Our target was a gp53-like domain-containing protein from Bacteroides, with this sequence: SSLGTKAAQIKEQNLGQNGYRKYEDGLLIQWGYMSPNSMNSTTGEQNVFLSTSFYNDTYTVITTVISSHTLPIVKEIVKKYTSYFITKSIQYGTIAGESYGWFAIDKWKL

The starting binder was an antibody Fv: VH: QVQLKESGPGLVAPSQSLSITCTVSGFSLTRYAVHWVRQPPGKGLEWLGVIDNNGDTDYNSALMSRLSINRDNSKSQVFLKLNSLQTDDTAIYYCARFTFLRHKQEHYWGQGTLVTVSA VL: DIQMTQSPASLSASVGETVTITCRASENIFNYLAWYQHKQGKSPQLLVYNAKNLAEGVPSRFSGSGSGTQFSLKINSLQPEDFGSYYCQHYYHYPLTFGGGTKLEIK

In silico complex, binder last:
Amino acid sequence: SSLGTKAAQIKEQNLGQNGYRKYEDGLLIQWGYMSPNSMNSTTGEQNVFLSTSFYNDTYTVITTVISSHTLPIVKEIVKKYTSYFITKSIQYGTIAGESYGWFAIDKWKL
Amino acid sequence: QVQLKESGPGLVAPSQSLSITCTVSGFSLTRYAVHWVRQPPGKGLEWLGVIDNNGDTDYNSALMSRLSINRDNSKSQVFLKLNSLQTDDTAIYYCARFTFLRHKQEHYWGQGTLVTVSA
Amino acid sequence: DIQMTQSPASLSASVGETVTITCRASENIFNYLAWYQHKQGKSPQLLVYNAKNLAEGVPSRFSGSGSGTQFSLKINSLQPEDFGSYYCQHYYHYPLTFGGGTKLEIK
Repeated sequence: SSLGTKAAQIKEQNLGQNGYRKYEDGLLIQWGYMSPNSMNSTTGEQNVFLSTSFYNDTYTVITTVISSHTLPIVKEIVKKYTSYFITKSIQYGTIAGESYGWFAIDKWKL
Repeated sequence: QVQLKESGPGLVAPSQSLSITCTVSGFSLTRYAVHWVRQPPGKGLEWLGVIDNNGDTDYNSALMSRLSINRDNSKSQVFLKLNSLQTDDTAIYYCARFTFLRHKQEHYWGQGTLVTVSA
Repeated sequence: DIQMTQSPASLSASVGETVTITCRASENIFNYLAWYQHKQGKSPQLLVYNAKNLAEGVPSRFSGSGSGTQFSLKINSLQPEDFGSYYCQHYYHYPLTFGGGTKLEIK
């Protein structure tokens, strides 16, 4: 049923541009937007701080690049922590900065 | 409720080793990093190192040859060891949990324990 | 390693005055900077994070500014409870480092 299911209860949320939704059953989804303003120009790495912590570092992150170029840019996930993750920007082996969205999903509790 | 508490030897002779235990409660060491910070008398705060949720460590570069951090997750304890003590290692030693988030910070500090290195 | 140079090392001011403490990083740390207050006999207390954001419960007379390599903490209308030491700290990457500290004495 689309109505009244117990599994759909929201514990907490912020629906802004860099937001999240926690569900009472432990599911947590988060999303955000990053510009290259804080990207390290030597390594291409950028810290992306979460709005709220996941239970551990096993969450999945997907990035989507907003590119003004004809050549693709990849945002690699270098490492994940409970409260932030690190991306690395790559375009054909070179460092390139572009804005991107990201989405992450896992649990905030067991 | 998140709490951290340091337990150390108080007085230690030079050239010996210092061991301090941080006992934590209210959270699991497998989920949060624990940091060590000290403050020598009359001086500022000095970051010593960290053990992260995966057990990986990073250390103050000036001290890394003498310093190690270990943990026992089942006992909720983090251990600081500093070898080859000198009198300028006298300080209040703190353990702390620093959580850096986009729009808030969750920092918890122990009360600190004084260690005096004296002949 | 990133070195944090904090000034002044000590500062005396009267209740009601406005003071500014500065901190310079040896390399770009973007906005990954925190300010702490440390009173004798107590654990350090977070005042500001991300260079400009007040921590929960911190009075609005405190404000942080700056980015990159230059940062400031401003305390408007000093109160008697504001005496103590203040430290900047970066958290851009390990190792973390603190500034040398500023001892604020109120007269």

Residues are numbered sequentially along each chain, and those of the antibody are labelled heavy or light. Every structure, and every gain, loss or tie in binding, was computed rather than measured.

The site combined strands, bearing target Asn47, Phe49, Lys79, Tyr81 and Tyr84, with the surrounding loops. In CDR-H3, heavy Phe100, Leu101 and Arg102 lay against target Phe49 and its neighbours. Heavy CDR-H1 met target Tyr55 and Thr82, while CDR-H2 made polar contacts with target Asp57 and Lys79. Aromatic residues of the light chain covered the stretch from target Phe49 to the loop at Asn37 to Asn40. Each mutant was built on the best design so far, the parent, and compared with it.

The first mutant, light Phe30Met, was predicted to bind far worse. This CDR-L1 phenylalanine had rested against target Asn37 and Ser38, and with methionine the antibody could not be placed reliably. A flexible chain may be a poor substitute for a flat ring against that loop.

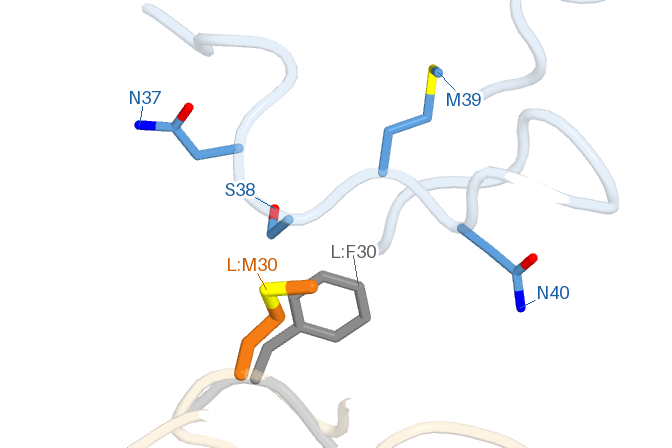
Light Phe30Met beside target Asn37 to Asn40, with the old side chain gray, the new one orange and the target residues blue. Only one of the repeated predictions is pictured each time, with dashes for its possible hydrogen bonds; the text follows the consensus of the predictions, so the two can differ.

Heavy Asp52Ile with heavy Leu101His made predicted binding much weaker. Heavy Asp52, in CDR-H2, had only grazed target Lys79 and Tyr81, whereas heavy Leu101 nestled among target Leu50, Thr52 and Ser83. No dependable complex emerged. Either losing a charge near the lysine or putting a polar ring in the leucine's place could have been responsible.

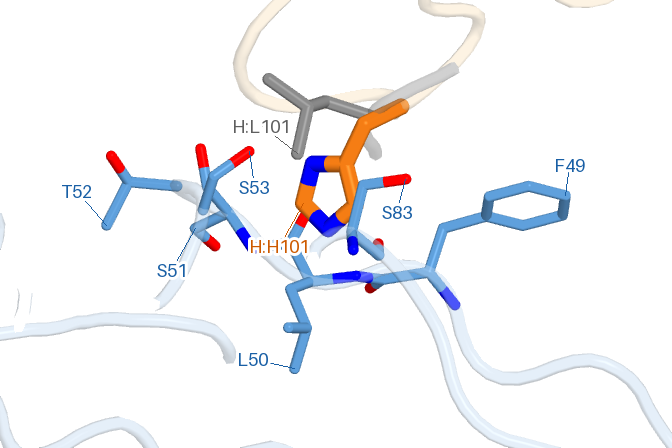
Heavy Leu101His, laid onto the parent's pose, near target Leu50, Thr52 and Ser83.

Heavy Arg31Gln with light Tyr94Phe was predicted to bind better. The CDR-H1 glutamine did what the arginine had done: it lay against target Tyr55, hydrogen-bonded to that residue's backbone, and bonded through its own backbone to target Thr82. In CDR-L3, light Phe94 brushed target Tyr84, where the tyrosine had made no lasting contact, and heavy Tyr32 now settled against target Thr82. Neither replacement could be credited alone, and both went into the new parent.

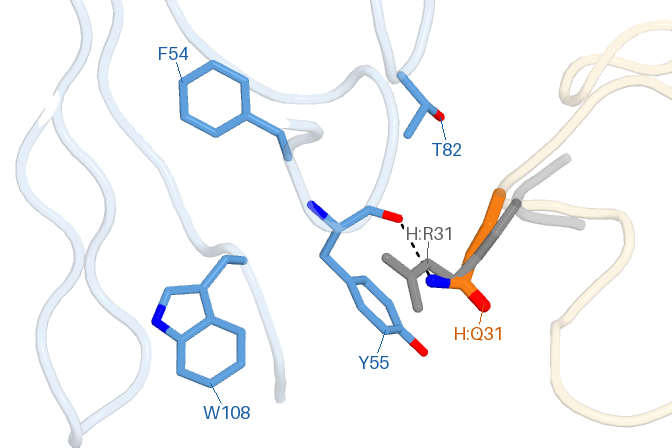
Heavy Arg31Gln beside target Phe54, Tyr55 and Thr82.

With heavy Arg102Trp, predicted binding was far weaker. The arginine had lain along target Asn18 and Phe49 while its backbone hydrogen-bonded to that of target Leu50. The mutant's placement was uncertain, but a bulky, rigid indole may not fit where the two backbones approach so closely.

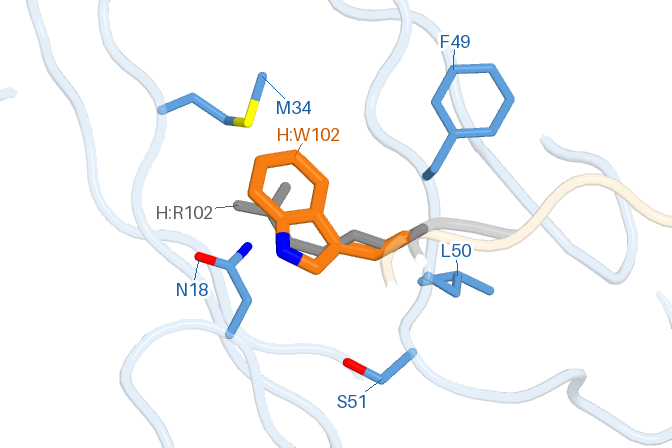
Heavy Arg102Trp near target Asn18, Phe49 and Leu50.

A mutant carrying heavy Asp52Glu, Thr99Tyr and Arg102His was predicted to bind much worse. In the parent, heavy Asp52 now leaned on target Tyr81, and heavy Thr99 skimmed target Ser53 and Ser83. Both side chains grew, while the long arginine against target Phe49 became a short ring. Without a trustworthy structure, the damage could not be apportioned.

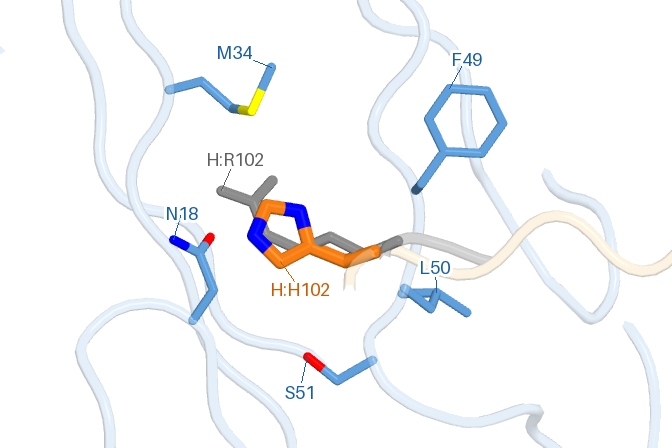
Heavy Arg102His near target Asn18, Phe49 and Leu50.

Heavy Asp52Asn, Asn54Asp and Thr99Arg together gave far weaker predicted binding. Heavy Asn54 had hydrogen-bonded to target Asp57, so an aspartate there might have been repelled. The mutant also lost a negative charge near target Lys79 and gained a long, positive side chain near target Ser53. These remained guesses, since no convincing complex formed in the model.

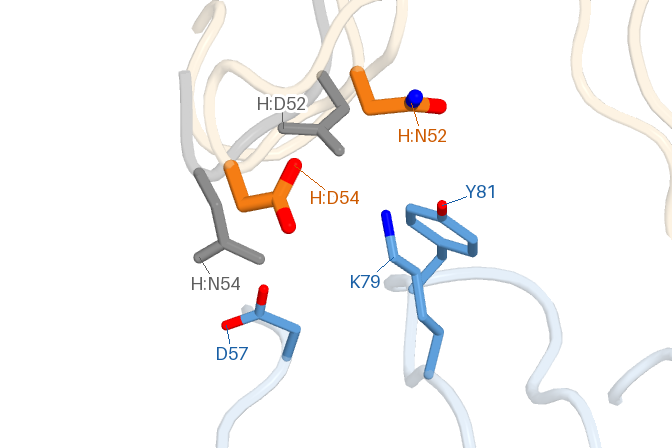
Heavy Asn54Asp and Asp52Asn with target Asp57, Lys79 and Tyr81.

Heavy His103Asn was predicted to bind better. Neither residue at this CDR-H3 position touched the target consistently, so contacts did not explain the gain, although an effect on loop shape was possible. This mutant became the parent.

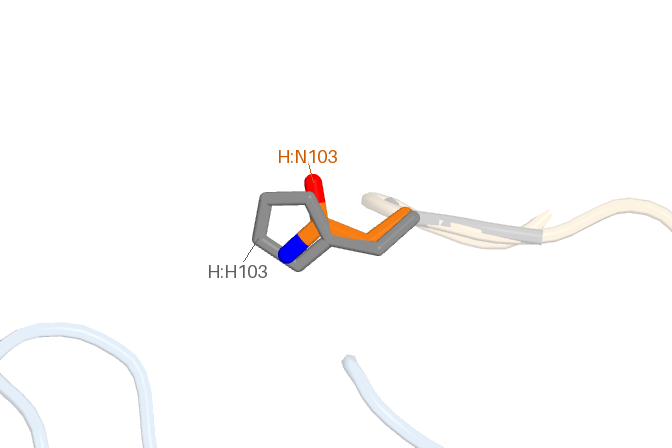
Heavy His103Asn, with no target residue close enough to be drawn.

Next came heavy Ser28Phe, heavy Tyr32Asp and light Tyr32Ile, and predicted binding was stronger. Heavy Phe28 just reached target Tyr55, which the serine had not, while heavy Asp32 kept only a glancing contact with target Thr82. Light Ile32 retained the tyrosine's contact with target Phe49 and added target Asn47. Nearby, light Phe30 gained packing against target Met39, and light Tyr92 against target Asn47. The smaller isoleucine may have let the light chain sit more snugly, though it was never tested alone. All three replacements were carried forward.

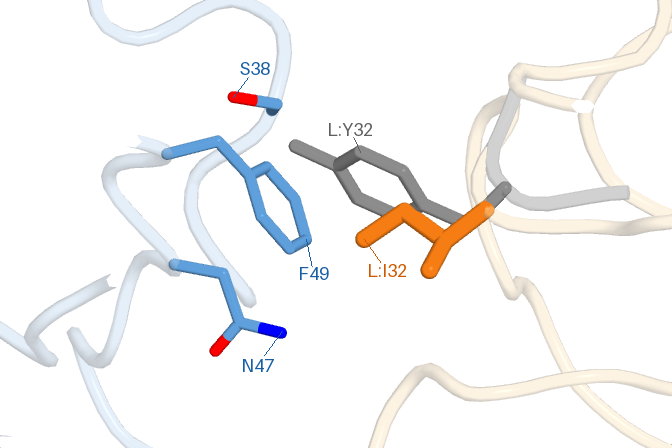
Light Tyr32Ile among target Ser38, Asn47 and Phe49.

Heavy Phe28Trp, heavy Asn53Tyr and light Phe30His produced a mutant predicted to bind far worse. The tryptophan lay more fully on target Tyr55, and the tyrosine kept the asparagine's hydrogen bond to target Asp57 while adding packing there. However, heavy Asn54 lost its own bond to that aspartate. Light His30 bonded to the backbone of target Ser38 but gave up target Met39, and light Tyr92 no longer packed against target Asn47. The new contacts apparently did not make up for those lost.

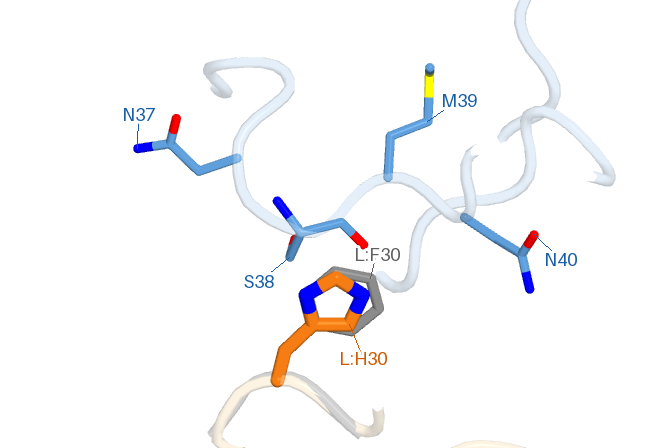
Light Phe30His beside target Ser38 and Met39.

The reversion heavy Asp32Tyr left predicted binding about the same. The ring restored packing against target Thr82, which the aspartate had only grazed, so that contact seemed to count for little. The parent was retained.

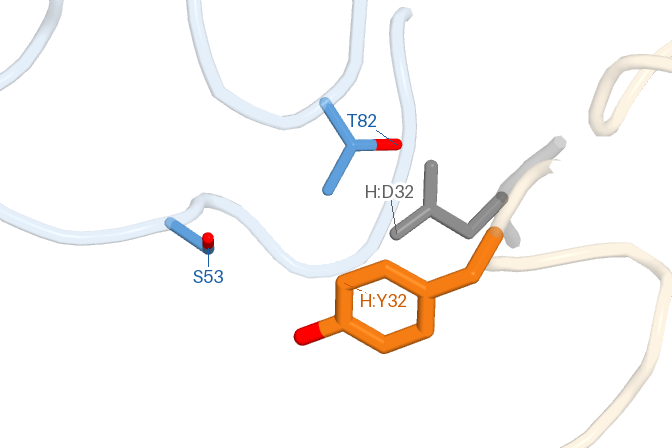
Heavy Asp32Tyr near target Ser53 and Thr82.

Light Tyr91Val was predicted to bind worse. This CDR-L3 tyrosine had rested on target Phe49, whereas valine managed only a faint contact with target Asn47. It was probably too short to reach the target's ring.

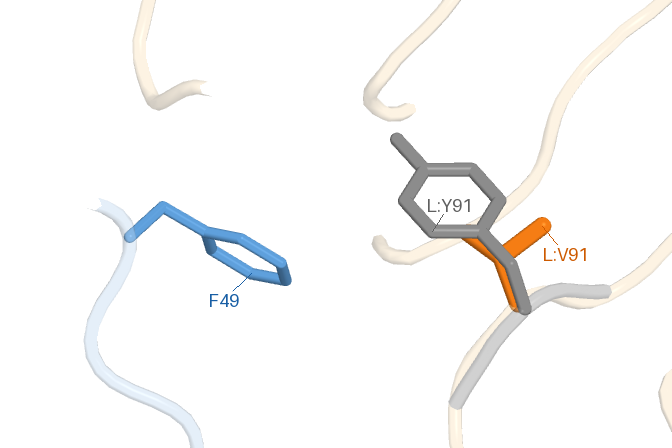
Light Tyr91Val beside target Phe49.

For heavy Gln105Phe, predicted binding was essentially unchanged. Neither side chain at this CDR-H3 position engaged the target steadily, which may explain why so different a residue was tolerated. The parent stayed in place.

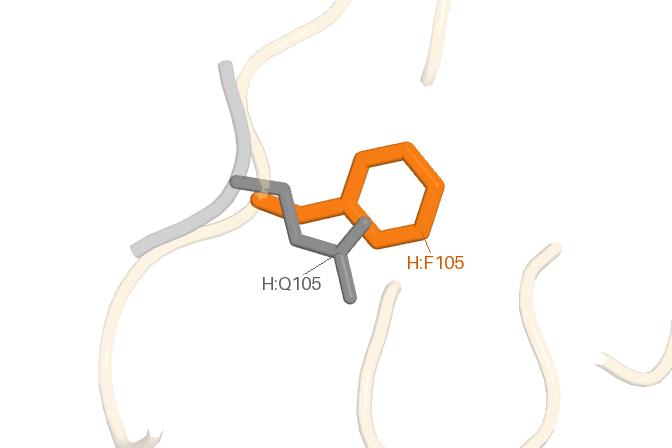
Heavy Gln105Phe, with no target residue near enough to appear.

Combining heavy Thr99Val, light Phe30Leu and light Tyr92Val made predicted binding weaker. Heavy Val99 skimmed target Ser53 and Ser83 just as threonine had. Light Leu30 held target Ser38 but lost Met39. Light Val92 kept the backbone hydrogen bond to target Asn47, but lost the ring's packing there and the hydrogen bond to target Asn40. The salt bridge from heavy Asp56 to target Lys79 also disappeared. Trimming the light-chain aromatics was a plausible cause, though not an isolated one.

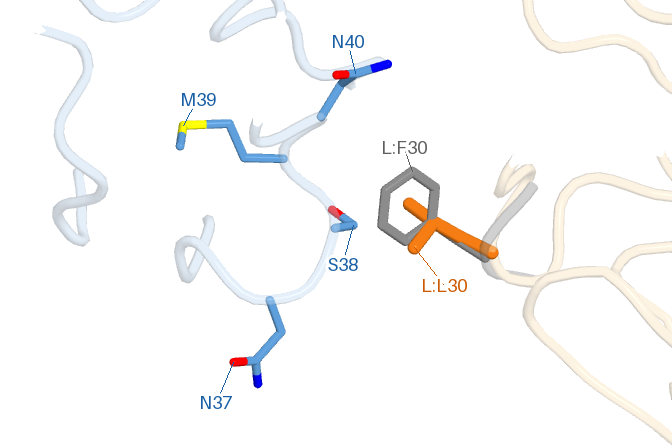
Light Phe30Leu beside target Ser38 and Met39.

With heavy Asp32Tyr, Phe100Pro and Gln105Phe, the antibody was predicted to bind better. Heavy Tyr32 again rested on target Thr82, and heavy Phe105 still made no lasting contact. Proline, like the phenylalanine before it, packed against target Phe49 and Tyr84 and kept a backbone hydrogen bond to target Ser83. The other two replacements had each been neutral on this same parent, which pointed to the proline, alone or in combination with them. Since its partners were unchanged, it may have helped by stiffening CDR-H3. All three entered the parent.

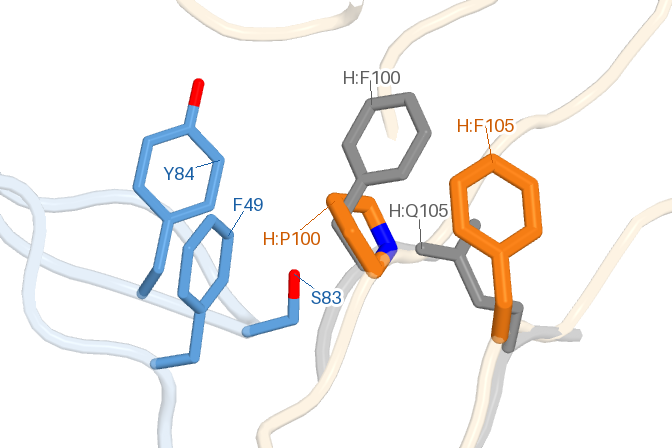
Heavy Phe100Pro and Gln105Phe with target Phe49, Ser83 and Tyr84.

Light Tyr91Arg gave weaker predicted binding. The tyrosine's contact with target Phe49 vanished, the arginine found no stable partner, and both light Ile32 and light Tyr92 lost their packing against target Asn47. A long, charged residue and a short, hydrophobic one had now both fallen short here, suggesting that the aromatic ring mattered.

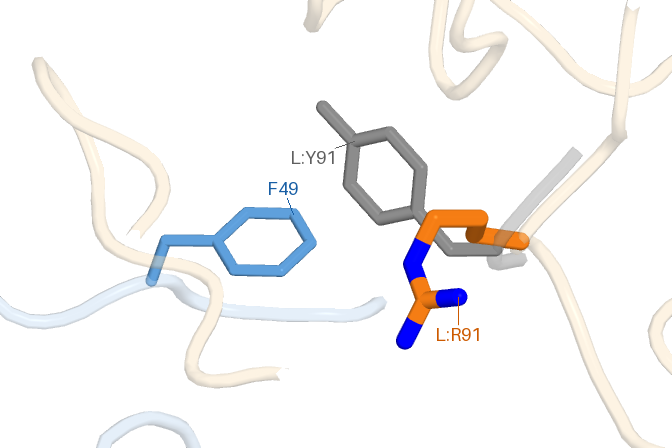
Light Tyr91Arg beside target Phe49.

The mutant with heavy Leu101Arg, heavy Arg102Val and light Ile32Leu was predicted to bind much worse. Heavy Arg101 kept target Thr52 and bonded to Ser53, but left Leu50 and Ser83. Heavy Val102 preserved the backbone bond and the contact with target Asn18, while trading target Phe49 for Leu50 and Ser51. Light Leu32 held target Phe49 but lost Asn47. Further away, heavy Tyr32 moved from target Thr82 to Ser53, and heavy Asn53 picked up target Thr82. Heavy Gln31 lost its hydrogen bond to target Tyr55, and heavy Asp52 lost the salt bridge it had by then formed with target Lys79. Disturbing the centre may thus have shifted the neighbouring loops, and the parent was kept.

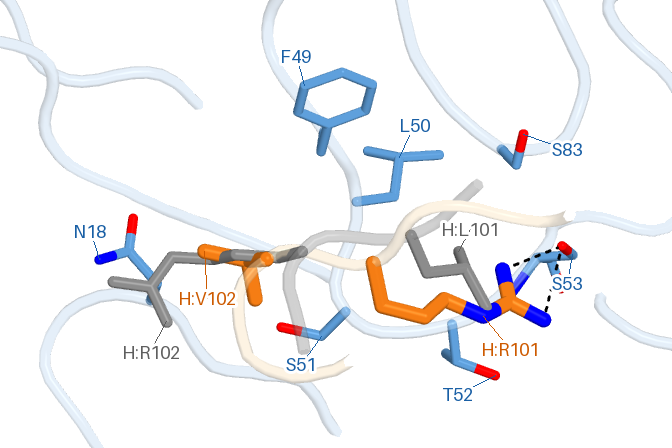
Heavy Leu101Arg and Arg102Val with target Asn18, Phe49 to Ser53, and Ser83.

The best design overall therefore carried heavy Ser28Phe, Arg31Gln, Phe100Pro, His103Asn and Gln105Phe, with light Tyr32Ile and Tyr94Phe, while heavy position 32 had returned to tyrosine. It was predicted to bind far better than the starting antibody, and its interface was modelled with confidence.

Its sequence was: VH: QVQLKESGPGLVAPSQSLSITCTVSGFFLTQYAVHWVRQPPGKGLEWLGVIDNNGDTDYNSALMSRLSINRDNSKSQVFLKLNSLQTDDTAIYYCARFTPLRNKFEHYWGQGTLVTVSA VL: DIQMTQSPASLSASVGETVTITCRASENIFNILAWYQHKQGKSPQLLVYNAKNLAEGVPSRFSGSGSGTQFSLKINSLQPEDFGSYYCQHYYHFPLTFGGGTKLEIK

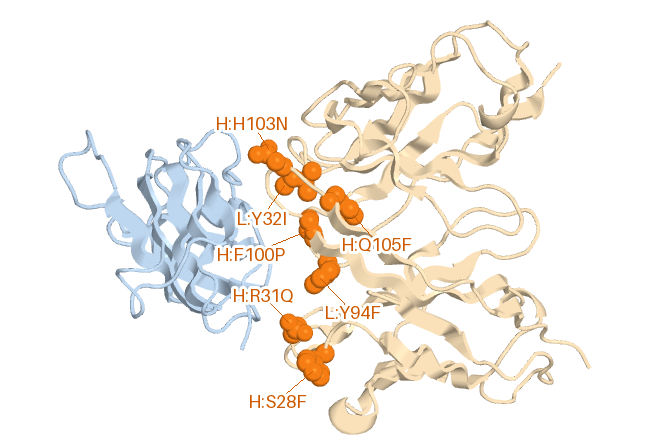
The whole final complex, with the target pale blue, the binder pale orange and the side chains that differ from the start as orange spheres.

So what did this target want from a binder? The predictions favored close packing around target Phe49, supplied by proline at heavy 100, a long arginine at heavy 102, a branched isoleucine at light 32 and an aromatic ring at light 91. Beside these, they favored leucine at heavy 101 against target Leu50, phenylalanine at light 30 against target Ser38 and Met39, and tyrosine at light 92 reaching target Asn40 and Asn47. The polar flank was served by heavy Asp52 and Asp56 facing target Lys79, heavy Asn53 and Asn54 facing target Asp57, and heavy Gln31 at target Tyr55. Single replacements supported the choices at light 30, light 91 and heavy 102, while the others rested on combined mutants or modelled contacts. Asparagine was preferred to histidine at heavy 103 without touching the target steadily, and heavy 32 and 105 tolerated the alternatives tried.

The predictions argued against giving up the phenylalanine at light 30 or the tyrosine at light 91, and against tryptophan at heavy 102. Less directly, they discouraged polar or charged residues at heavy 101 and changes to the charge pattern of CDR-H2. Every mutant with stronger predicted binding had left those residues intact.